# Mutating a minibinder against a Bradyrhizobium YdhR family protein

The target is a YdhR family protein from Bradyrhizobium.

Target sequence: MITAVVRYKLPPQIDYAACREHFHKIAPDFREVTGLISKHFIWSENGWAGGVYQWERIEDAKAFYTGPWLEGIIQRYGMKPQIDFYEVFAVTDNTRGKIELFKETVASKWL

Starting binder sequence: GKEEIKEGLRQFSNEDLAEILDANPLDEAEHPELYEPYAEARRAFRRDPNSPEAKQRLRAVLAELAKGPSFIDIYRQALAEVLEERASEAV

Folding the sequences together gives this model.
């Protein structure tokens, strides 16, 4: 499992309400993204927004972030997004009452 | 294309552009000869985002980076053009 943290600075014409409205509108489309486990659409009062993604495989994440999504982000926000990848070692899910432990990853495909 | 990207970039202040670029460092492995010149130009721009000299220095490195046909090259060329426009407009 891979976590990707994506951030971009909102241009001045995209305020809190516009950001939330856009995220509400596009969120259903992410149900069809190959290898995506979940996405949190995020906003900060410091003027940055983005998403925290959980991916099954690094290859699925890299294919998504180098595809049409990247052009769309740059066109909408006027900047290259900041993207950081993290290998997930454990998940505590209190909503489901589960703990998942990841003992092995495909570390050779990380790079 | 590039004109839409430039329109978006024009919405940002110089201070915002400096913050954005600070969050997006160049990959040294991909650009070994331009890594240090880009880092120096970015830091100079961050120190004084309204300096015409800092804008032109950063524009010059972006133009060297943006010689390919990729979407990121187009983005870098768009940014270089906005910086040149702003540096040429004495205020």
């Amino acid at each position: 499992m891979i976590t990707a943290v994506v951030r971009y600075k909102l241009p001045p014409q995209i305020d809190y309400a516009a950001c939330r409205e856009h995220f509400h509108k596009i969120a259903p489309d992410f149900r069809e993204v190959t290898g995506l486990i979940s996405k949190h659409f995020i906003w900060s009062e410091n003027g940055w927004a983005g998403g925290v993604y959980q991916w099954e495989r690094i290859e699925d994440a890299k294919a998504f972030y180098t595809g049409p999504w990247l052009e769309g982000i740059i066109q909408r926000y006027g900047m290259k997004p900041q993207i950081d990848f993290y290998e997930v070692f454990a998940v505590t899910d209190n909503t489901r009452g589960k703990i998942e432990l990841f003992k092995e990853t495909v570390a050779s495909k990380w790079l | 294309g590039k004109e839409e990207i430039k329109e978006g970039l024009r919405q940002f202040s110089n201070e915002d552009l400096a913050e954005i670029l600070d969050a997006n460092p160049l990959d040294e492995a991909e650009h070994p000869e331009l890594y240090e010149p880009y880092a120096e130009a970015r830091r100079a721009f961050r120190r004084d985002p309204n300096s015409p000299e800092a804008k032109q220095r950063l524009r010059a490195v972006l133009a060297e980076l943006a010689k390919g046909p990729s979407f990121i090259d187009i983005y870098r060329q768009a940014l270089a053009e906005v910086l040149e426009e702003r540096a040429s407009e004495a205020v």

All structures here, and all judgments of whether a mutation helps binding, are computed rather than measured.

## E to W at position 19, Y to Q at position 75

I'd call this pair a heavy loser for predicted binding against the starting design, which is the first reference. There, binder E19 forms a salt bridge with target K9 and hydrogen-bonds to and rests against target W48, while binder Y75 lies against target I74, M79 and K80. Tryptophan cannot supply the charge and glutamine has no ring. The mutant cannot be placed reliably, and either mutation could be responsible.

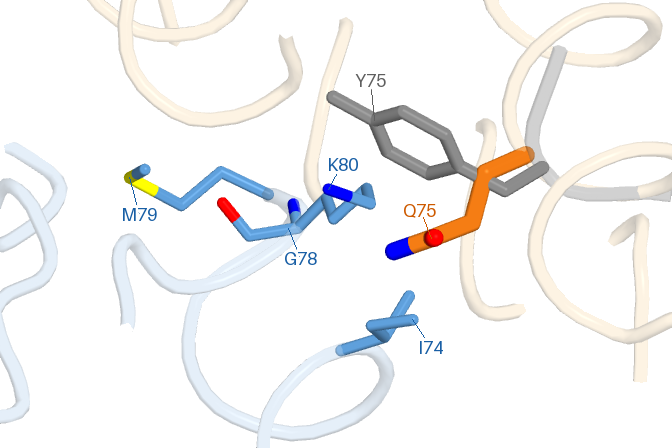
Y to Q at position 75, overlaid on the reference pose near target I74, G78, M79 and K80, with the old side chain gray, the new one orange and target residues blue. Only one of the repeated predictions is pictured each time, with dashes for its possible hydrogen bonds; the text counts only contacts that most of the models share.

## F to M at position 12, A to Y at position 23

This mutant is predicted to engage the target far less strongly than the reference. Binder F12, in a loop, covers target K9, L10, P11 and G78, and binder A23 in helix 2 touches target W48. No dependable pose emerges. Losing the flat ring, crowding W48 with a tyrosine, or both could explain that.

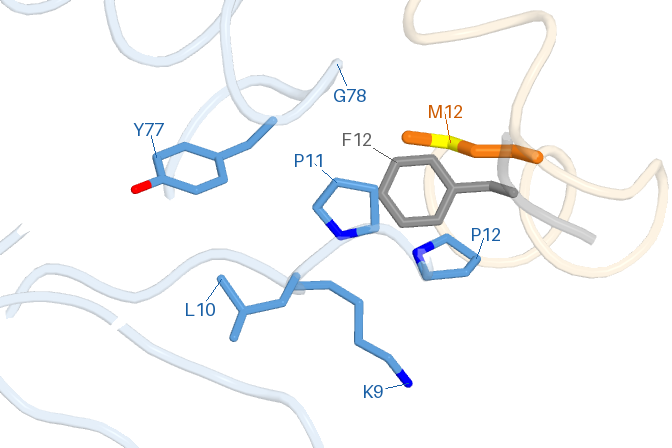
F to M at position 12, with target K9, L10, P11, P12 and G78.

## L to F at position 9, E to Q at position 19

The computed verdict on this pair is an impaired binder. Binder L9 in helix 1 only grazes target G78. Glutamine keeps the shape of binder E19 but not the charge that pairs with target K9, which is a plausible cost. With the mutant's placement uncertain, the phenylalanine cannot be cleared either.

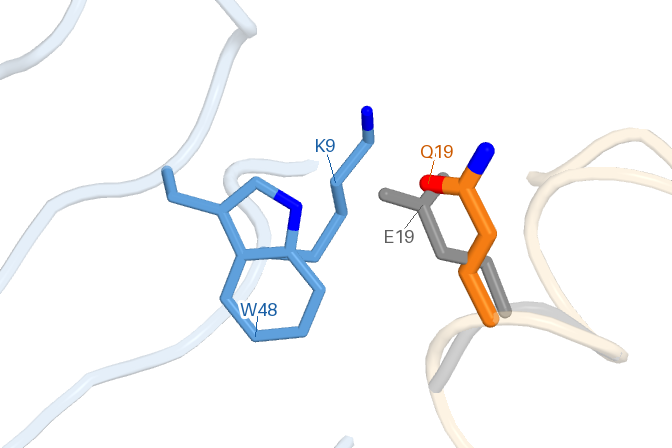
E to Q at position 19, with target K9 and W48.

## G to I at position 8

This mutation seems to enhance predicted affinity greatly, and the mutant becomes the reference. Binder G8 in helix 1 hardly reaches target G78, whereas I8 sits against both G78 and P11. Nearby, binder Q11 and F12 gain contact with target P12, and Q11 hydrogen-bonds to target Q13. Binder F12 gives up target G78, and binder Y75 gives up target I74.

The isoleucine probably fills a gap over the target's proline and glycine, which offer surface for a nonpolar side chain. Replacing a glycine may also steady the helix.

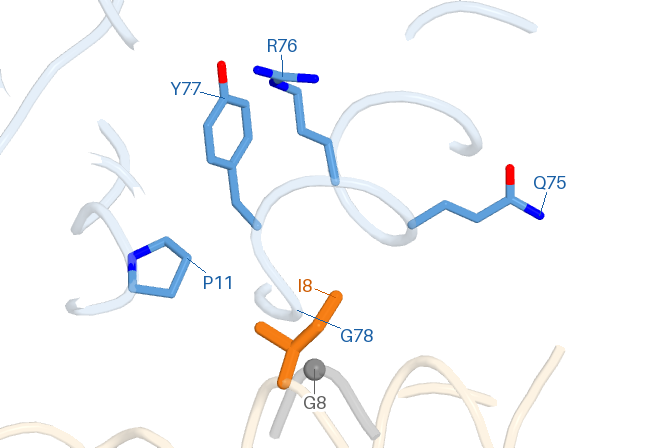
G to I at position 8, with target P11, Y77 and G78.

## A to I at position 23, F to I at position 71

I'd expect this pair to lose badly on binding. In the reference, binder A23 meets target W48, and binder F71 in helix 5 leans on target E71 and Q75. The mutant has no trustworthy pose. It adds bulk at one contact and removes it at another, and the effects cannot be separated.

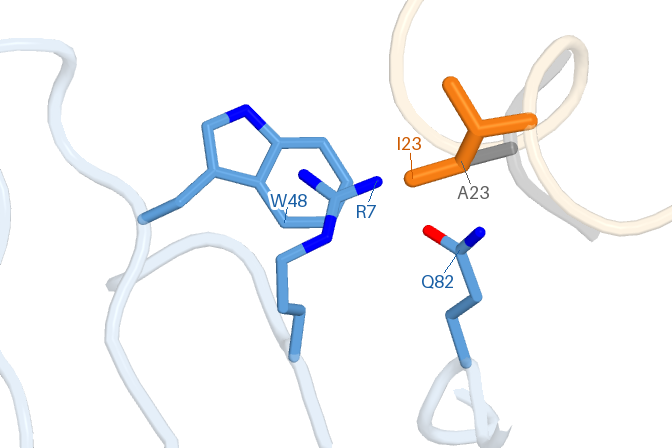
A to I at position 23, overlaid on the reference pose, with target R7, W48 and Q82.

## F to N at position 12, E to I at position 19

The mutant is modelled as binding less strongly than the reference. Binder F12 spans target K9 through P12, but N12 only brushes P12. Binder I19 loses the salt bridge to target K9 and the hydrogen bond to target W48, keeping just a faint touch on that ring.

Elsewhere, binder A23, N24 and I72 lose contact with target W48, Q82 and L70, respectively. New contacts, including a hydrogen bond from binder E4 to target Q75, apparently do not compensate. Both mutated sites lose their grip, so neither takes the blame alone.

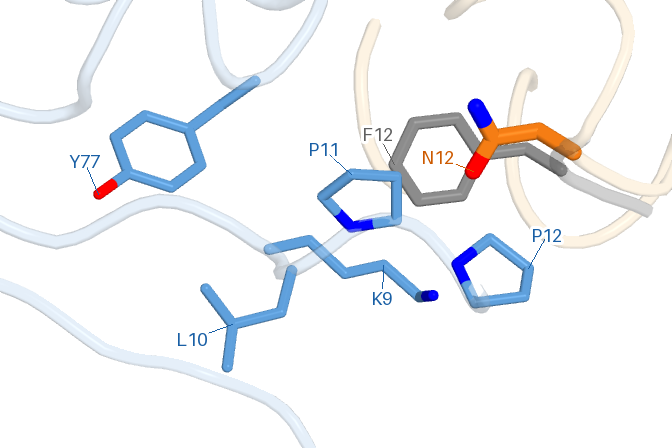
F to N at position 12, with target K9, L10, P11 and P12.

## A to V at position 23

The predicted verdict here is a severely impaired binder. Valine alone, replacing the alanine against target W48, is enough to leave the complex without a credible pose. I infer that there is little spare room here, although valine's weaker preference for helices may also count.

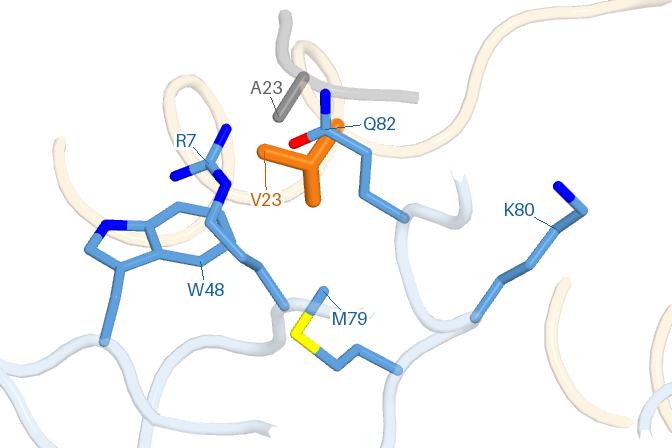
A to V at position 23, overlaid on the reference pose, with target R7, W48, M79 and Q82.

## E to R at position 19

This mutation appears to diminish predicted affinity sharply. It puts a positive side chain where binder E19 pairs with target K9 and accepts a hydrogen bond from target W48. The mutant cannot be positioned with confidence. Losing those interactions probably matters, as it may in the earlier mutants at this position, and repulsion from K9 could add to the cost.

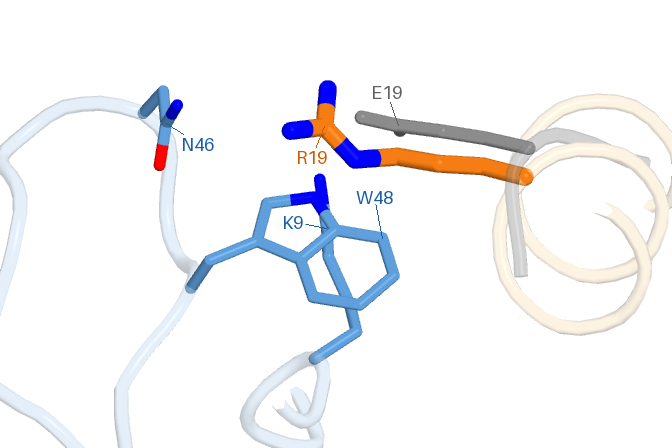
E to R at position 19, overlaid on the reference pose, with target K9, N46 and W48.

## E to D at position 19, N to I at position 24

I'd call these two a major loser for modelled binding. Aspartate keeps the charge of binder E19 but may be too short to reach both target K9 and W48. Binder N24, in a loop, hydrogen-bonds to the backbone of target K80 and touches target Q82, and an isoleucine side chain cannot make that bond. No clear pose remains to show which loss matters more.

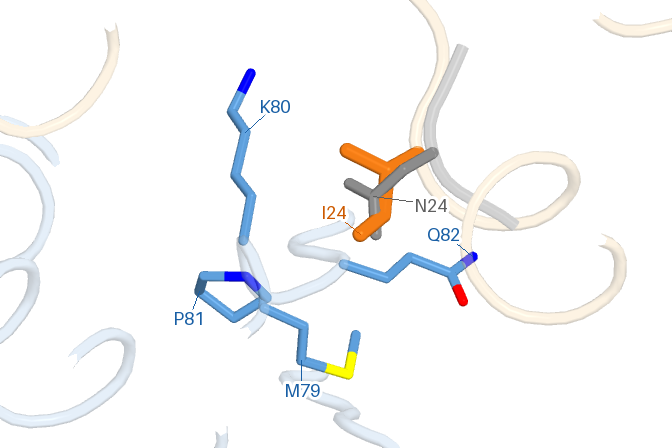
N to I at position 24, with target M79, K80, P81 and Q82.

## Q to E at position 11, I to V at position 20

This mutant is expected to hold the target much less strongly than the reference. Binder Q11 contacts target P12 and hydrogen-bonds to target Q13, while binder I20 in helix 2 nestles against target K9, W48 and M79. Shortening I20 could leave a cavity, and the new charge at position 11 may be unwelcome. The mutant's placement is too uncertain to tell.

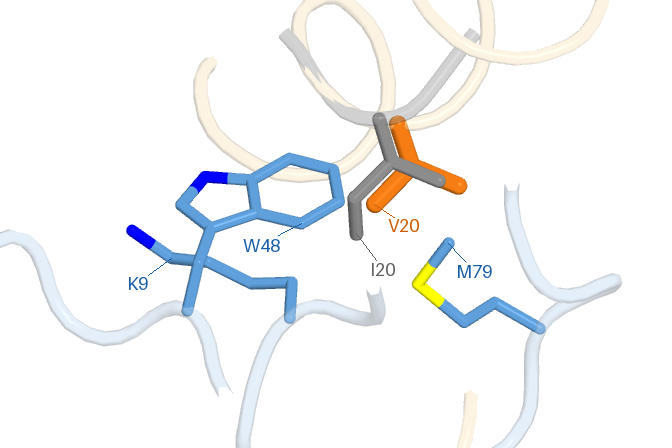
I to V at position 20, with target K9, W48 and M79.

## Y to Q at position 75, S to R at position 88

The computed verdict is an improved binder, so both mutations join I8 in the new reference. Binder Y75 in helix 5 lies on target G78, M79 and K80, whereas binder Q75 lies on target I74 and M79. Binder L9 now settles against target G78 and M79. Binder Q11 gains target P11 and loses a hydrogen bond to target Q13, though it has one to that residue's backbone.

Position 88 makes no lasting contact as serine or arginine. The slimmer side chain at position 75 may let the binder seat more closely, but neither mutation is tested alone. Tolerance of glutamine here also points toward position 19 as the trouble in the first mutant, although that one still had G8.

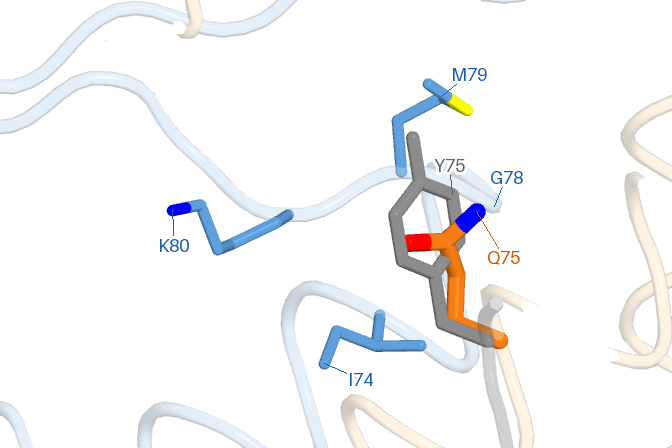
Y to Q at position 75, with target I74, G78, M79 and K80.

## Q to S at position 11

This mutation seems to leave predicted affinity about intact, and it is not carried forward. Binder Q11 rests on target P11, P12 and Q13 and hydrogen-bonds to the Q13 backbone. Serine gives up the packing but still hydrogen-bonds to Q13, suggesting that a small polar group is enough here.

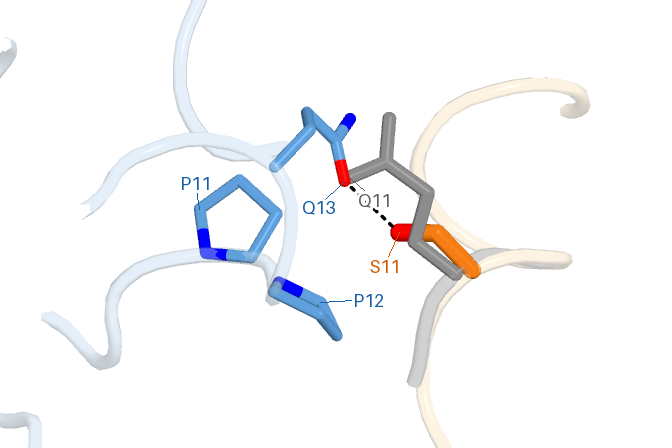
Q to S at position 11, with target P11, P12 and Q13.

## F to L at position 12, I to L at position 20

I'd rate this pair a big loser for predicted binding. Binder F12 covers target K9 through P12, and binder I20 fits against target K9, W48 and M79. Both sites stay hydrophobic, yet no convincing pose is found. Shape therefore seems to matter at one or both, since leucine lacks the ring of phenylalanine and branches differently from isoleucine.

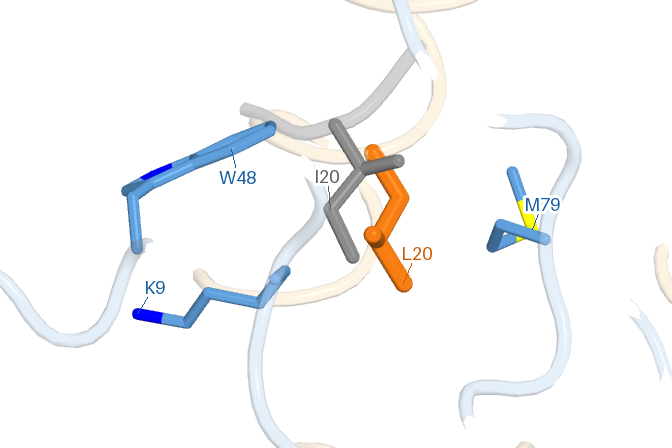
I to L at position 20, with target K9, W48 and M79.

## D to Y at position 16

The mutant is predicted to bind far more weakly than the reference. Binder D16 in helix 2 forms a salt bridge with target K9. Tyrosine instead lies against target K9 and P11 and hydrogen-bonds to the backbone of target L10. Meanwhile, binder I8 loses target P11, and binder Q11 loses target P11 and P12. The ring's new contacts appear to be poor compensation for the charge pair and the disturbed packing of helix 1.

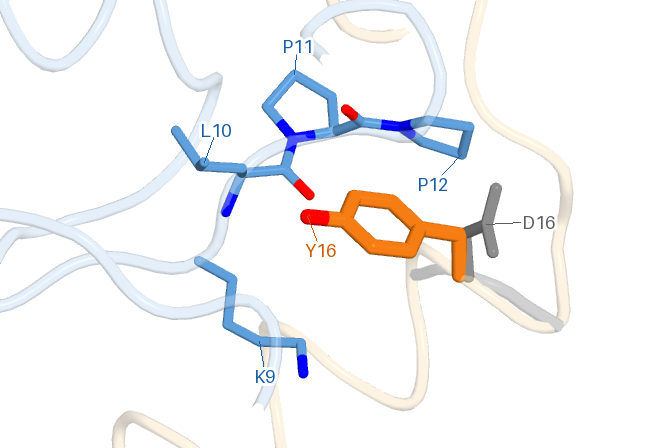
D to Y at position 16, with the reference binder overlaid on the mutant pose and target K9, L10, P11 and P12.

## E to I at position 19, A to H at position 23

The modelled verdict is a badly impaired binder, with no well-defined pose. Isoleucine cannot reproduce the polar bonds from binder E19 to target K9 and W48, and histidine is much larger than the alanine beside W48. Both positions have proved sensitive to single mutations, so either change could suffice.

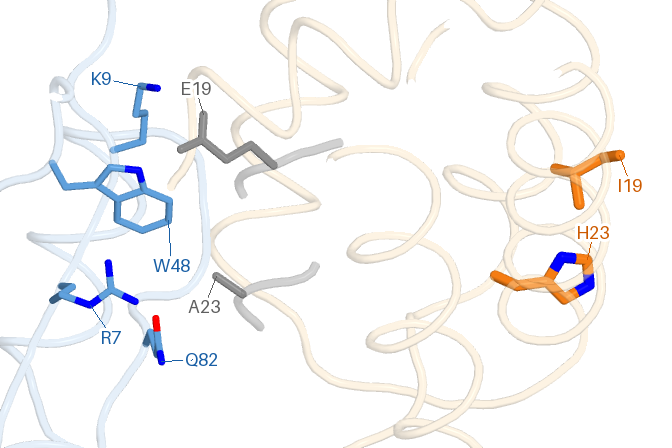
E to I at position 19 and A to H at position 23, overlaid on the reference pose, with target R7, K9, W48 and Q82.

## I to Y at position 72

This mutation seems to lower predicted affinity. Binder I72 in helix 5 touches target L70 and K80. Tyrosine keeps both and adds target I74, so the contacts do not explain the decline. A compact aliphatic side chain may simply fit better.

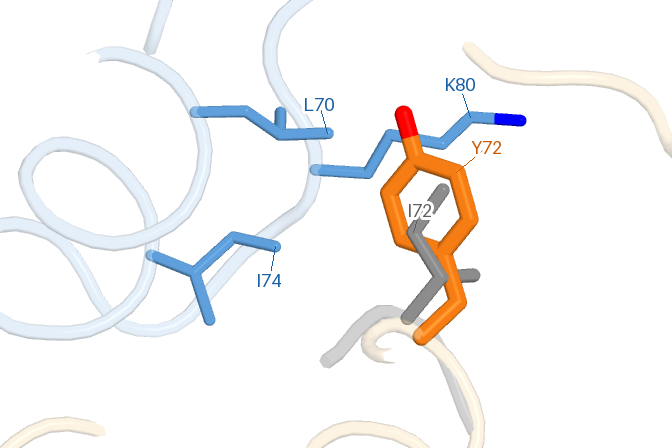
I to Y at position 72, with target L70, I74 and K80.

## A to P at position 23

I'd call proline here a severe loser for computed binding. The alanine's contact with target W48 gives way to an unresolved pose. Proline is bulkier and lacks the backbone NH that a helix uses, so it may distort helix 2. As with valine, a snug helical site would account for the result.

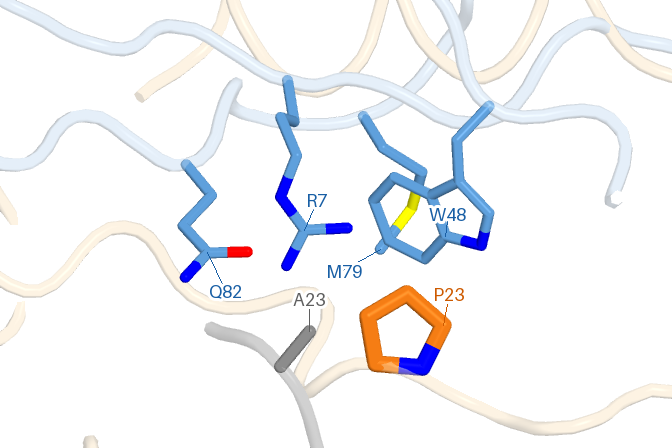
A to P at position 23, overlaid on the reference pose, with target R7, W48, M79 and Q82.

## P to Q at position 25

The mutant is expected to engage the target about as strongly as the reference, which stays unchanged. Either residue in this binder loop only skims target K80. Neighbouring binder N24 loses its contact with target Q82 at no evident cost, suggesting that this edge of the interface is forgiving.

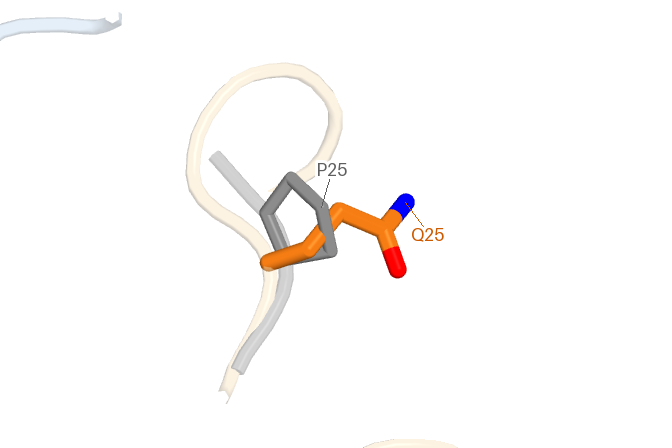
P to Q at position 25, with no target residue near enough to be drawn.

## What the target wants from a binder

The best design carries G to I at position 8, Y to Q at position 75 and S to R at position 88. Its predicted binding is far better than that of the starting design, and its interface is modelled with confidence.

Final binder sequence: GKEEIKEILRQFSNEDLAEILDANPLDEAEHPELYEPYAEARRAFRRDPNSPEAKQRLRAVLAELAKGPSFIDIQRQALAEVLEERAREAV

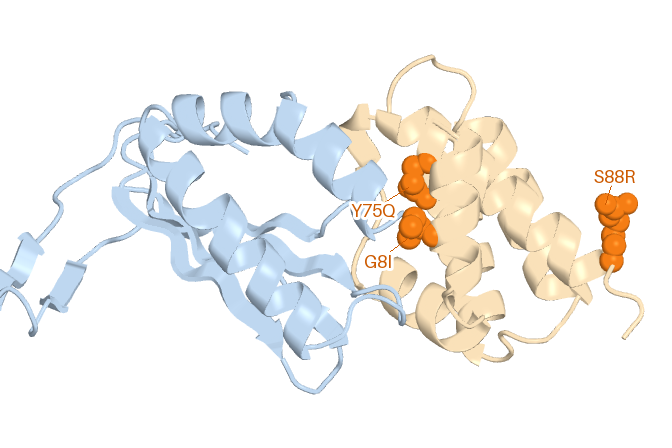
The whole final complex, with the target pale blue, the binder pale orange and side chains that differ from the start as orange spheres.

The predictions favor acidic side chains around target K9: binder D16, and binder E19, which also hydrogen-bonds to target W48. They favor keeping alanine at binder position 23, beside W48, and isoleucine at position 20, against target K9, W48 and M79.

Along the target's loops, they favor nonpolar cover. Isoleucine at binder position 8, over target P11 and G78, gives the clearest single gain, and F12 spreads its ring along target K9 through P12. Binder I5, L9, L21 and L79 complete the packing around target I74, G78 and M79. In helix 5, isoleucine is preferred to tyrosine at position 72, and glutamine at 75 is favored together with arginine at 88. The case for keeping binder F12, I20, F71 and the backbone-binding N24 is less direct, since they are only mutated in pairs.

The predictions argue against removing either acid, putting valine, proline or probably anything bulkier at position 23, and adding aromatic rings merely to gain contacts, as at positions 16 and 72. Binder positions 11 and 25 look more permissive, accepting serine and glutamine respectively with little predicted change.